Researcher: The target is an HTH arsR-type domain-containing protein: MHEDQAVSALSALAHAQRLRVFRALVVAGLGGLTPSVVADQLGIARNALSFHLKELARAGLVSVEQQGRNLIYRADFSRMNGLLGYLTEHCCQGTPCEVSDPGACAKR

The starting antibody Fv is: VH: QVQLVQSGAEVKKPGSSVKVSCKASGYTFTDYAISWVRQAPGQGLEYLGIIFTYLNVTNYNEKFKGRVTITADKSTSTAYMELSSLRSEDTAVYYCARGELSGFGGYFGMDVWGQGTMVTVSS VL: DVVMTQSPLSLPVTLGQPASISCRSSQSLVFNKGLTFLYWFQQRPGQSPRRLIYKVSNRDSGVPDRFSGSGSGTDFTLKISRVEAEDVGVYYCMQDLYNRVTFGQGTKLEIK

Structure prediction before any mutation:
């Protein structure tokens, strides 16, 4: 992942409501969610949600698949993993860090 | 002490619904997900679905999509699983289990389990 | 879905002897180099399952050090260095990569 891709992704995530939308898609896993389900579960107006989904898609953080008349949005786990790798690639002296475990790098 | 306490055993007729409760205590309810797993007599473990209590987002096993509904009440720290259109094959012990979010793409699931709720479906 | 295959399904063991249970996934369980979404559970007769191991090799609090997990990618192993009477039960591997949880079939450990 290049620096400009990382900045684009971070900029897209720098909004509280949009971050909640993204996290909902992450926890939905590979099945994704329709906009109606996201709006219902998070209590977000449909027009605001549409804008957030477009911003996330533009940054490559989500993908969209049309199934009949439904749109299914999914978190892009490859892009997400690339961002995490970019942010941590020099942590632990070249050994990847587990960001969910602060002691994982074995540094004091 | 972290605990998940489930509602009592149920006997149901085919075609009806059952709703099992799972009351959490000893931790901040919204910091963990609650998942549901069942075990038919003499059989292995089968995943039903999960609710991420902070986000109020659910994820279901495709096998049960359309029949299972998982909800949570933050004010009582209680999760619920409802299974509709019951069949004799749904006879099982139903467990809730909590899971801590990992950071990315998953969670370190099912570290604490409820005691189980026997649901018997018979004519 | 990711298929989790355990071997053996039945494991009679003499007290004090080692035991080994294999778990194979149909797909890699690696999210990144630091995270592999593989777990081991123990279910004693008449009890709820109990998590023993998370992230391949990390023992939960209160789990005896005679239990160890290892493996990578698609091949994983739970070992008990010296089987004790309290170890009787069914052992399950599980994966939850991308929140699509699947369990192995279970391995019944018995004292012979």
């Amino acid at each position: 992942m290049h620096e400009d891709q990382a900045v684009s992704a971070l900029s897209a995530l720098a909004h509280a409501q949009r971050l909640r939308v993204f996290r909902a898609l992450v926890v939905a896993g590979l099945g994704g969610l329709t906009p109606s389900v996201v709006a219902d579960q998070l209590g977000i107006a449909r027009n605001a949600l549409s804008f957030h989904l477009k911003e996330l898609a533009r940054a490559g953080l989500v993908s969209v698949e049309q199934q009949g008349r439904n749109l299914i949005y999914r978190a892009d786990f490859s892009r997400m993993n690339g961002l995490l790798g970019y942010l941590t690639e020099h942590c632990c002296q070249g050994t990847p860090c587990e960001v969910s475990d602060p002691g994982a790098c074995a540094k004091r | 002490q972290v605990q998940l306490v489930q509602s009592g055993a149920e006997v149901k007729k085919p075609g009806s619904s059952v709703k099992v409760s799972c009351k959490a205590s000893g931790y901040t309810f919204t910091d963990y997900a609650i998942s549901w797993v069942r075990q038919a007599p003499g059989q292995g473990l089968e995943y039903l679905g999960i609710i991420f209590t902070y986000l109020n987002v659910t994820n279901y096993n495709e096998k049960f999509k359309g029949r299972v509904t998982i909800t949570a009440d933050k004010s009582t720290s209680t999760a619920y699983m409802e299974l509709s259109s019951l069949r004799s094959e749904d006879t099982a012990v139903y467990y809730c289990a909590r899971g801590e979010l990992s950071g990315f793409g998953g969670y370190f699931g099912m570290d604490v389990w409820g005691q189980g709720t026997m649901v018997t479906v018979s004519s | 879905d990711v298929v989790m295959t355990q071997s053996p399904l039945s494991l009679p063991v003499t007290l004090g002897q080692p035991a080994s249970i294999s778990c194979r996934s149909s797909q890699s369980l690696v999210f990144n180099k630091g995270l592999t979404f593989l777990y081991w559970f123990q279910q004693r007769p008449g009890q709820s399952p109990r998590r023993l191991i998370y992230k391949v090799s990390n023992r939960d609090s209160g789990v005896p050090d005679r239990f160890s997990g290892s493996g990578s990618g698609t091949d994983f192993t739970l070992k008990i260095s010296r089987v004790e009477a309290e170890d009787v039960g069914v052992y399950y591997c599980m994966q939850d990569l991308y929140n699509r949880v699947t369990f192995g079939q279970g391995t019944k450990l018995e004292i012979k």

Modeller: All structures here, and every verdict on how a mutation affects binding, are computed rather than measured.

Researcher: Numbering each chain sequentially, with H: for heavy, L: for light and no prefix for the target, what does H:N59->F in CDR-H2 do?

Modeller: It brings a large predicted loss. H:N59 hydrogen-bonds to the backbone of V27 and A28, and with phenylalanine the antibody cannot be placed reliably. The ring cannot make those bonds and may also be too bulky.

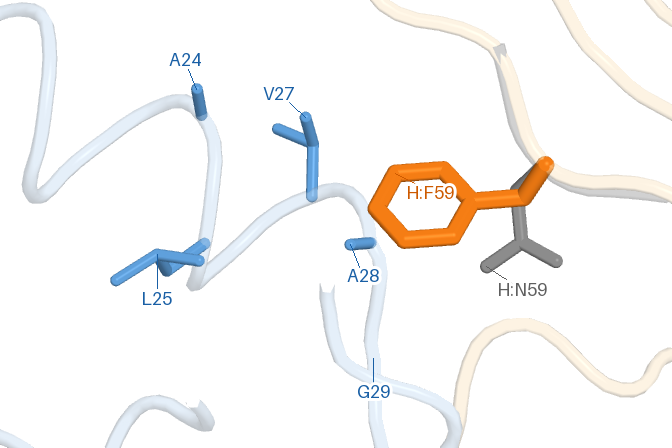
H:N59->F is overlaid on the earlier pose near A24, L25, V27, A28 and G29, with the old side chain gray, the new orange and the target's residues blue. Only one of the repeated predictions is pictured each time, with dashes for its possible hydrogen bonds; the text counts only contacts that most of the models share.

Researcher: What about H:F52->L + L:Y98->L, in CDR-H2 and CDR-L3?

Modeller: That variant scores far below the start. H:F52 rests against V27, and L:Y98 against L30 and F77. With two leucines, no dependable complex emerges. Losing broad aromatic surfaces could matter, but either mutation might be responsible.

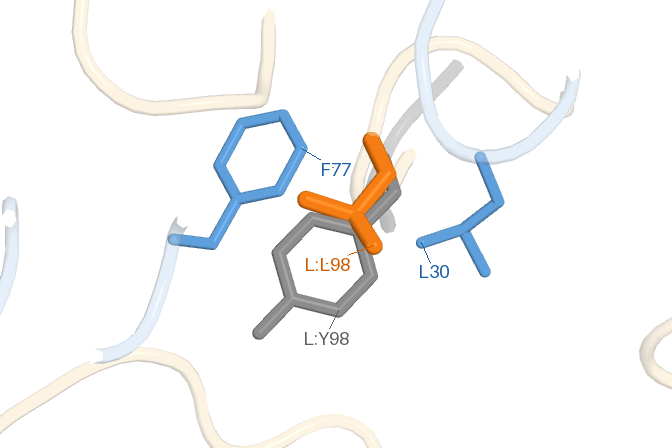
L:Y98->L is shown with L30 and F77.

Researcher: And H:F108->R + L:K55->N, in CDR-H3 and CDR-L2?

Modeller: The predicted effect is strongly negative. H:F108 only grazes S100, as L:K55 does D101, yet the variant's placement becomes uncertain. Such marginal contacts do not explain the loss.

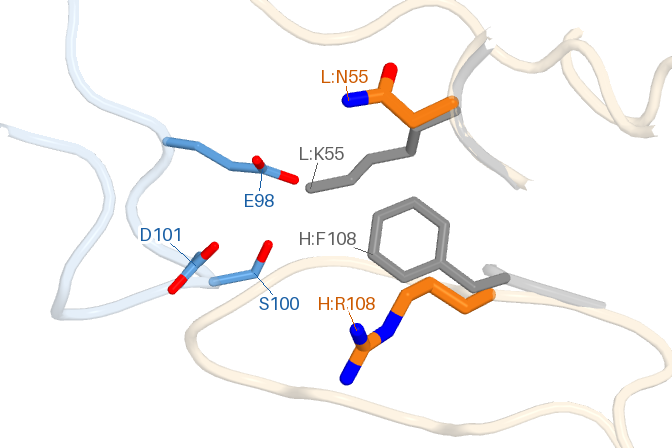
H:F108->R + L:K55->N is overlaid on the earlier pose near E98, S100 and D101.

Researcher: How does H:S102->T in CDR-H3 fare?

Modeller: It scores far below the start, which remains the running best. H:S102 has no consistent target contact, and the variant has no reliable binding geometry. Threonine's branched side chain might disturb the loop's shape, though the contacts offer no explanation.

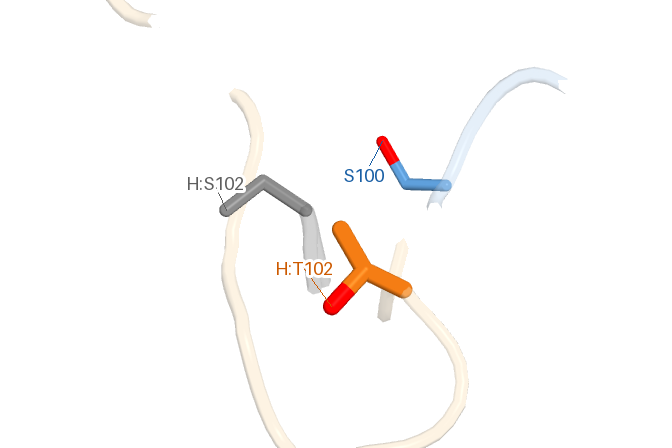
H:S102->T is overlaid on the earlier pose beside S100.

Researcher: What happens with H:G106->L + H:Y107->F, both in CDR-H3?

Modeller: There is a predicted gain, and this becomes the running best. H:G106 has no lasting contact, whereas H:L106 packs against M80. Neither residue at H:107 touches the target steadily. Leucine meeting a nonpolar methionine is a plausible cause, although the two mutations are not separated.

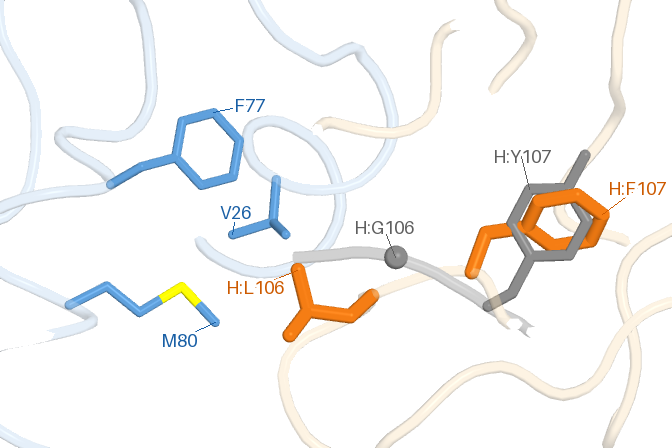
H:G106->L + H:Y107->F is shown with V26, F77 and M80.

Researcher: On that background, what does H:N59->F + L:Y98->L give?

Modeller: A large predicted loss. In the running best, H:N59 bonds to the A28 backbone and L:Y98 lies against L30 and F77. The variant cannot be positioned with confidence. H:N59->F already scores far below the start on its own, so this says little about L:Y98->L.

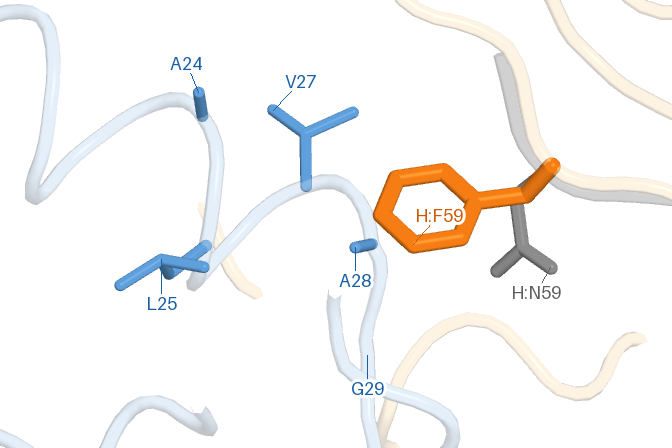
H:N59->F is overlaid on the earlier pose near A24, L25, V27, A28 and G29.

Researcher: How about H:F52->L + H:G103->L, in CDR-H2 and CDR-H3?

Modeller: The predicted effect is positive, and both mutations are carried forward. H:F52 contacts R23 and V27, while H:L52 keeps only V27. H:L103 retains the glycine's backbone hydrogen bond to R23. Meanwhile, H:N59 trades its bond to the A28 backbone for packing against V27. These shifts do not clearly explain the gain, though replacing glycine might steady the loop. Since H:L52 is tolerated here, L:Y98->L looks the likelier cause of their earlier joint loss.

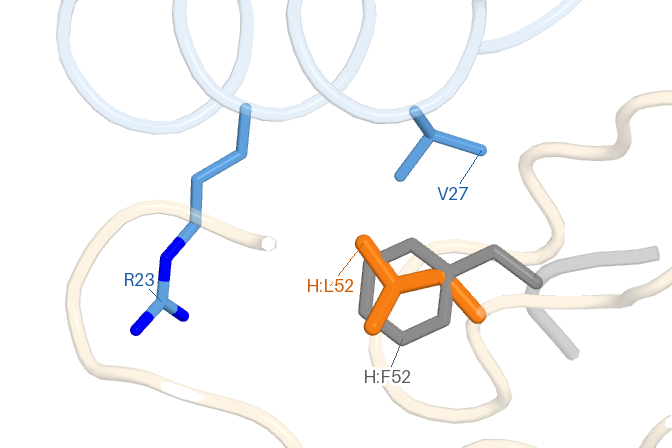
H:F52->L is shown with R23 and V27.

Researcher: In CDR-L1, what is the effect of L:F31->Q + L:N32->D?

Modeller: The variant scores far below the running best. L:F31 packs against F77, M80 and N81 and bonds to N81 through its backbone, while L:N32 both touches and hydrogen-bonds to N81. Afterwards, L:Q31 bonds to N81, L:D32 to S78 and L:Y54 to D101. These polar contacts apparently cannot make up for the lost packing.

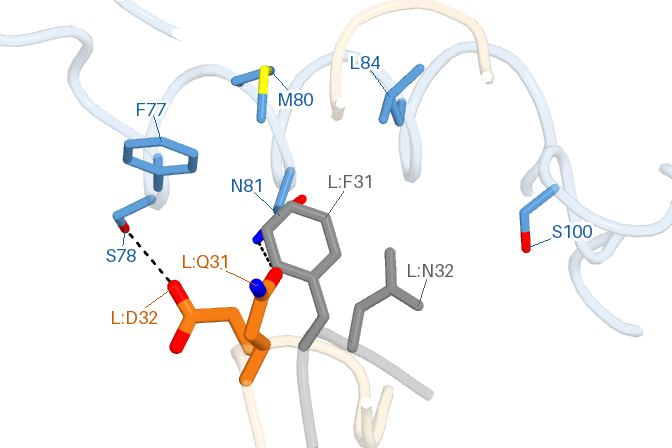
L:F31->Q + L:N32->D is shown with F77, S78, M80, N81, L84 and S100.

Researcher: What comes of H:L103->G + H:F108->L in CDR-H3?

Modeller: A predicted loss. The backbone bond from H:L103 to R23 disappears, and H:108 has no steady contact with either side chain. Glycine makes that same bond in an earlier design, so leucine may act through loop shape. H:F108->L could also contribute.

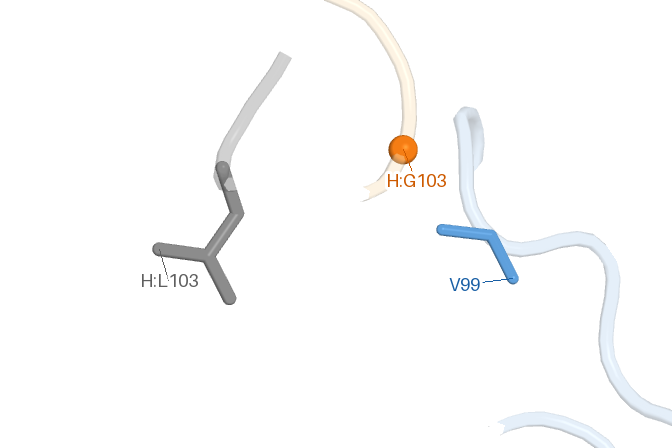
H:L103->G is shown near V99, with the old binder overlaid on the new pose.

Researcher: And H:F107->L + L:Y98->D, in the two CDR3 loops?

Modeller: The predicted effect is sharply negative. H:F107 by now leans on V27, a contact leucine loses, and H:L106 also leaves V26. L:D98 touches G29 and L30 and bonds to the L30 backbone, but lacks the tyrosine's contact with F77. H:S102 gains a backbone bond to R23. Again, lost hydrophobic packing seems to outweigh new hydrogen bonds.

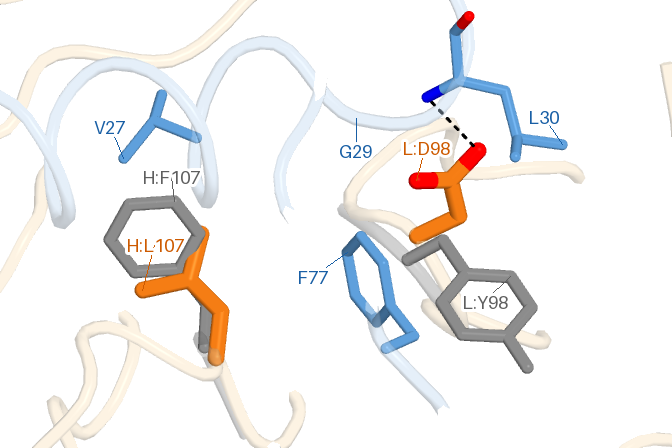
H:F107->L + L:Y98->D is shown with V27, G29, L30 and F77.

Researcher: Where does H:V57->N + H:F104->E, in CDR-H2 and CDR-H3, land?

Modeller: It scores far below the running best. H:V57 sits against A24, V27 and Q41, and H:F104 among L13, F22, M80 and L84. The variant yields no trustworthy arrangement. Burying a carboxylate in that nonpolar patch is probably costly, although the asparagine may share the blame.

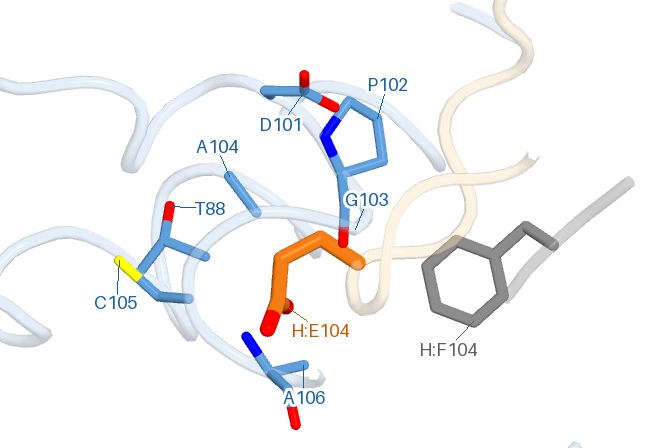
H:F104->E is overlaid on the earlier pose, with T88 and D101 through A106 drawn.

Researcher: What does L:N99->D in CDR-L3 do?

Modeller: It causes a large predicted loss. L:N99 hydrogen-bonds to the V26 backbone, and with aspartate the binding mode is unresolved. Asparagine can donate a hydrogen bond to a backbone carbonyl, while the similarly sized, charged aspartate cannot, which may be the difference.

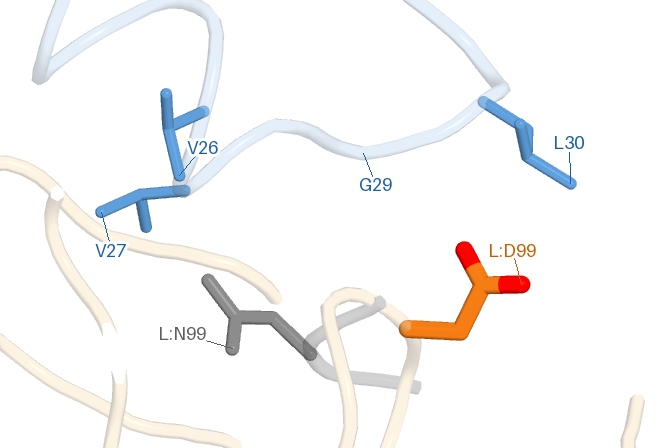
L:N99->D is shown with V26, V27, G29 and L30.

Researcher: How does H:Y54->E in CDR-H2 compare?

Modeller: It scores about level with the running best and is not kept. The tyrosine's hydrogen bond to R20 gives way to a salt bridge with R23, apparently an even trade.

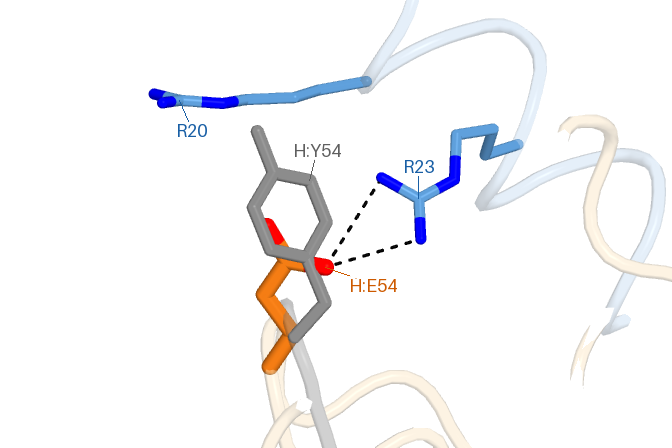
H:Y54->E is shown with R20 and R23.

Researcher: And H:Y54->D?

Modeller: This variant scores above the running best and replaces it. Aspartate also exchanges the R20 bond for a salt bridge with R23. H:F104 gains L19, R23 and V26 while leaving L84, and H:L106 loses V26. Because glutamate forms the bridge too, charge alone does not explain the gain. The shorter side chain may allow a better fit, reflected in the repacking of H:F104.

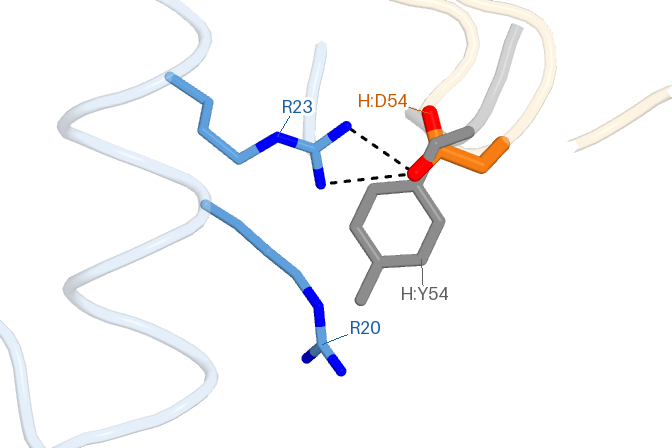
H:Y54->D is shown with R20 and R23.

Researcher: What about H:L55->G + L:Y98->R, in CDR-H2 and CDR-L3?

Modeller: The predicted loss is large. H:L55 nestles against R20, R23 and L42, and glycine loses all of that. L:R98 keeps the tyrosine's contact with F77 but not L30. New packing of H:L101 on R23 and L:F31 on M80 does not appear to compensate.

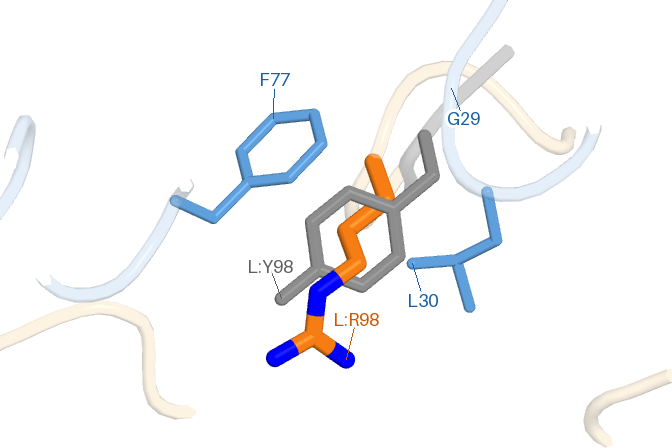
L:Y98->R is shown with G29, L30 and F77.

Researcher: How does H:S102->Q + L:F31->S, in CDR-H3 and CDR-L1, turn out?

Modeller: Its predicted effect is strongly negative. H:102 merely shifts from brushing S100 to brushing V99 and P102. L:S31 loses the phenylalanine's hold on F77 and N81, while L:N32 lets go of N81 and L:L35 of V99. Contacts appear from H:T58 to Q41, H:N59 to A28 and L:K55 to the S100 backbone. The loosened CDR-L1 is a likely cause, but H:S102 is sensitive to mutation by itself.

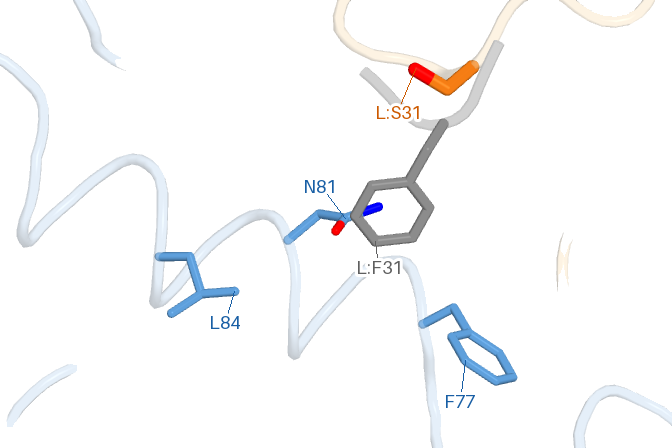
L:F31->S is shown with F77, N81 and L84.

Researcher: What does H:T53->I in CDR-H2 give?

Modeller: The predicted effect is roughly neutral, so threonine stays. Neither residue engages the target consistently. H:L106 picks up V26 and H:F107 picks up V27, without a clear benefit.

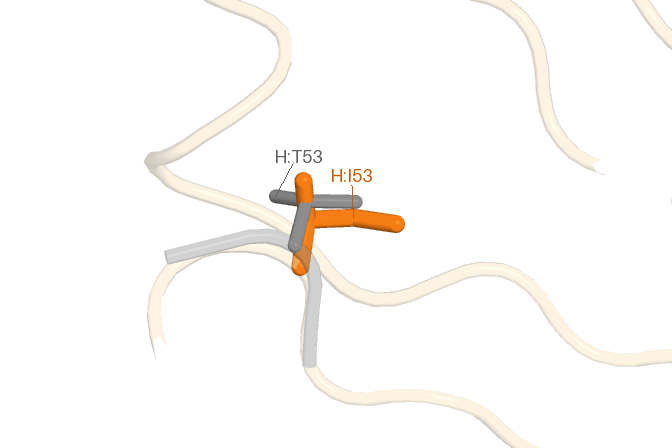
H:T53->I is shown with no target residue close enough to draw.

Researcher: Which design is best overall?

Modeller: The one carrying H:F52->L + H:Y54->D + H:G103->L + H:G106->L + H:Y107->F. It scores far above the start and has a confidently predicted interface. Its sequence is: VH: QVQLVQSGAEVKKPGSSVKVSCKASGYTFTDYAISWVRQAPGQGLEYLGIILTDLNVTNYNEKFKGRVTITADKSTSTAYMELSSLRSEDTAVYYCARGELSLFGLFFGMDVWGQGTMVTVSS VL: DVVMTQSPLSLPVTLGQPASISCRSSQSLVFNKGLTFLYWFQQRPGQSPRRLIYKVSNRDSGVPDRFSGSGSGTDFTLKISRVEAEDVGVYYCMQDLYNRVTFGQGTKLEIK

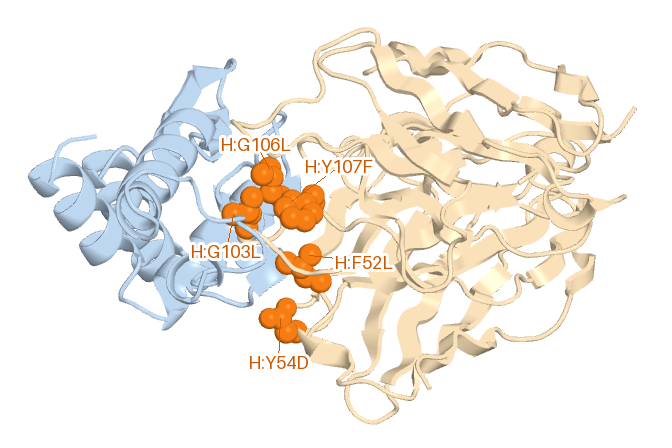
The whole final complex shows the target pale blue, the binder pale orange and the side chains that differ from the start as orange spheres.

Researcher: What does this target want from a binder?

Modeller: The predictions favor hydrophobic coverage of its helices. H:F104 lies against L19, F22, R23, V26 and M80, supported by H:L103 on L84 and V99 and H:L106 on F77. The aromatic L:F31 and L:Y98 also meet F77. In CDR-H2, the aliphatic H:L52 and H:V57 cover V27, and H:L55 covers R20, R23 and L42. These preferences come from paired mutations, so individual contributions remain uncertain.

They also favor precise polar partners: asparagines at H:59 and L:99 for the target backbone around V27, and aspartate rather than glutamate at H:54 for R23. In the final model, L:N32 bonds to N81 and L:K55 forms a salt bridge with E98.

They disfavor swapping the packing residues for small, polar or charged ones, even when new hydrogen bonds form, and putting a ring at H:59 or an acid at L:99. They also favor keeping serine at H:102, where even threonine brings a large predicted loss despite little contact with the target.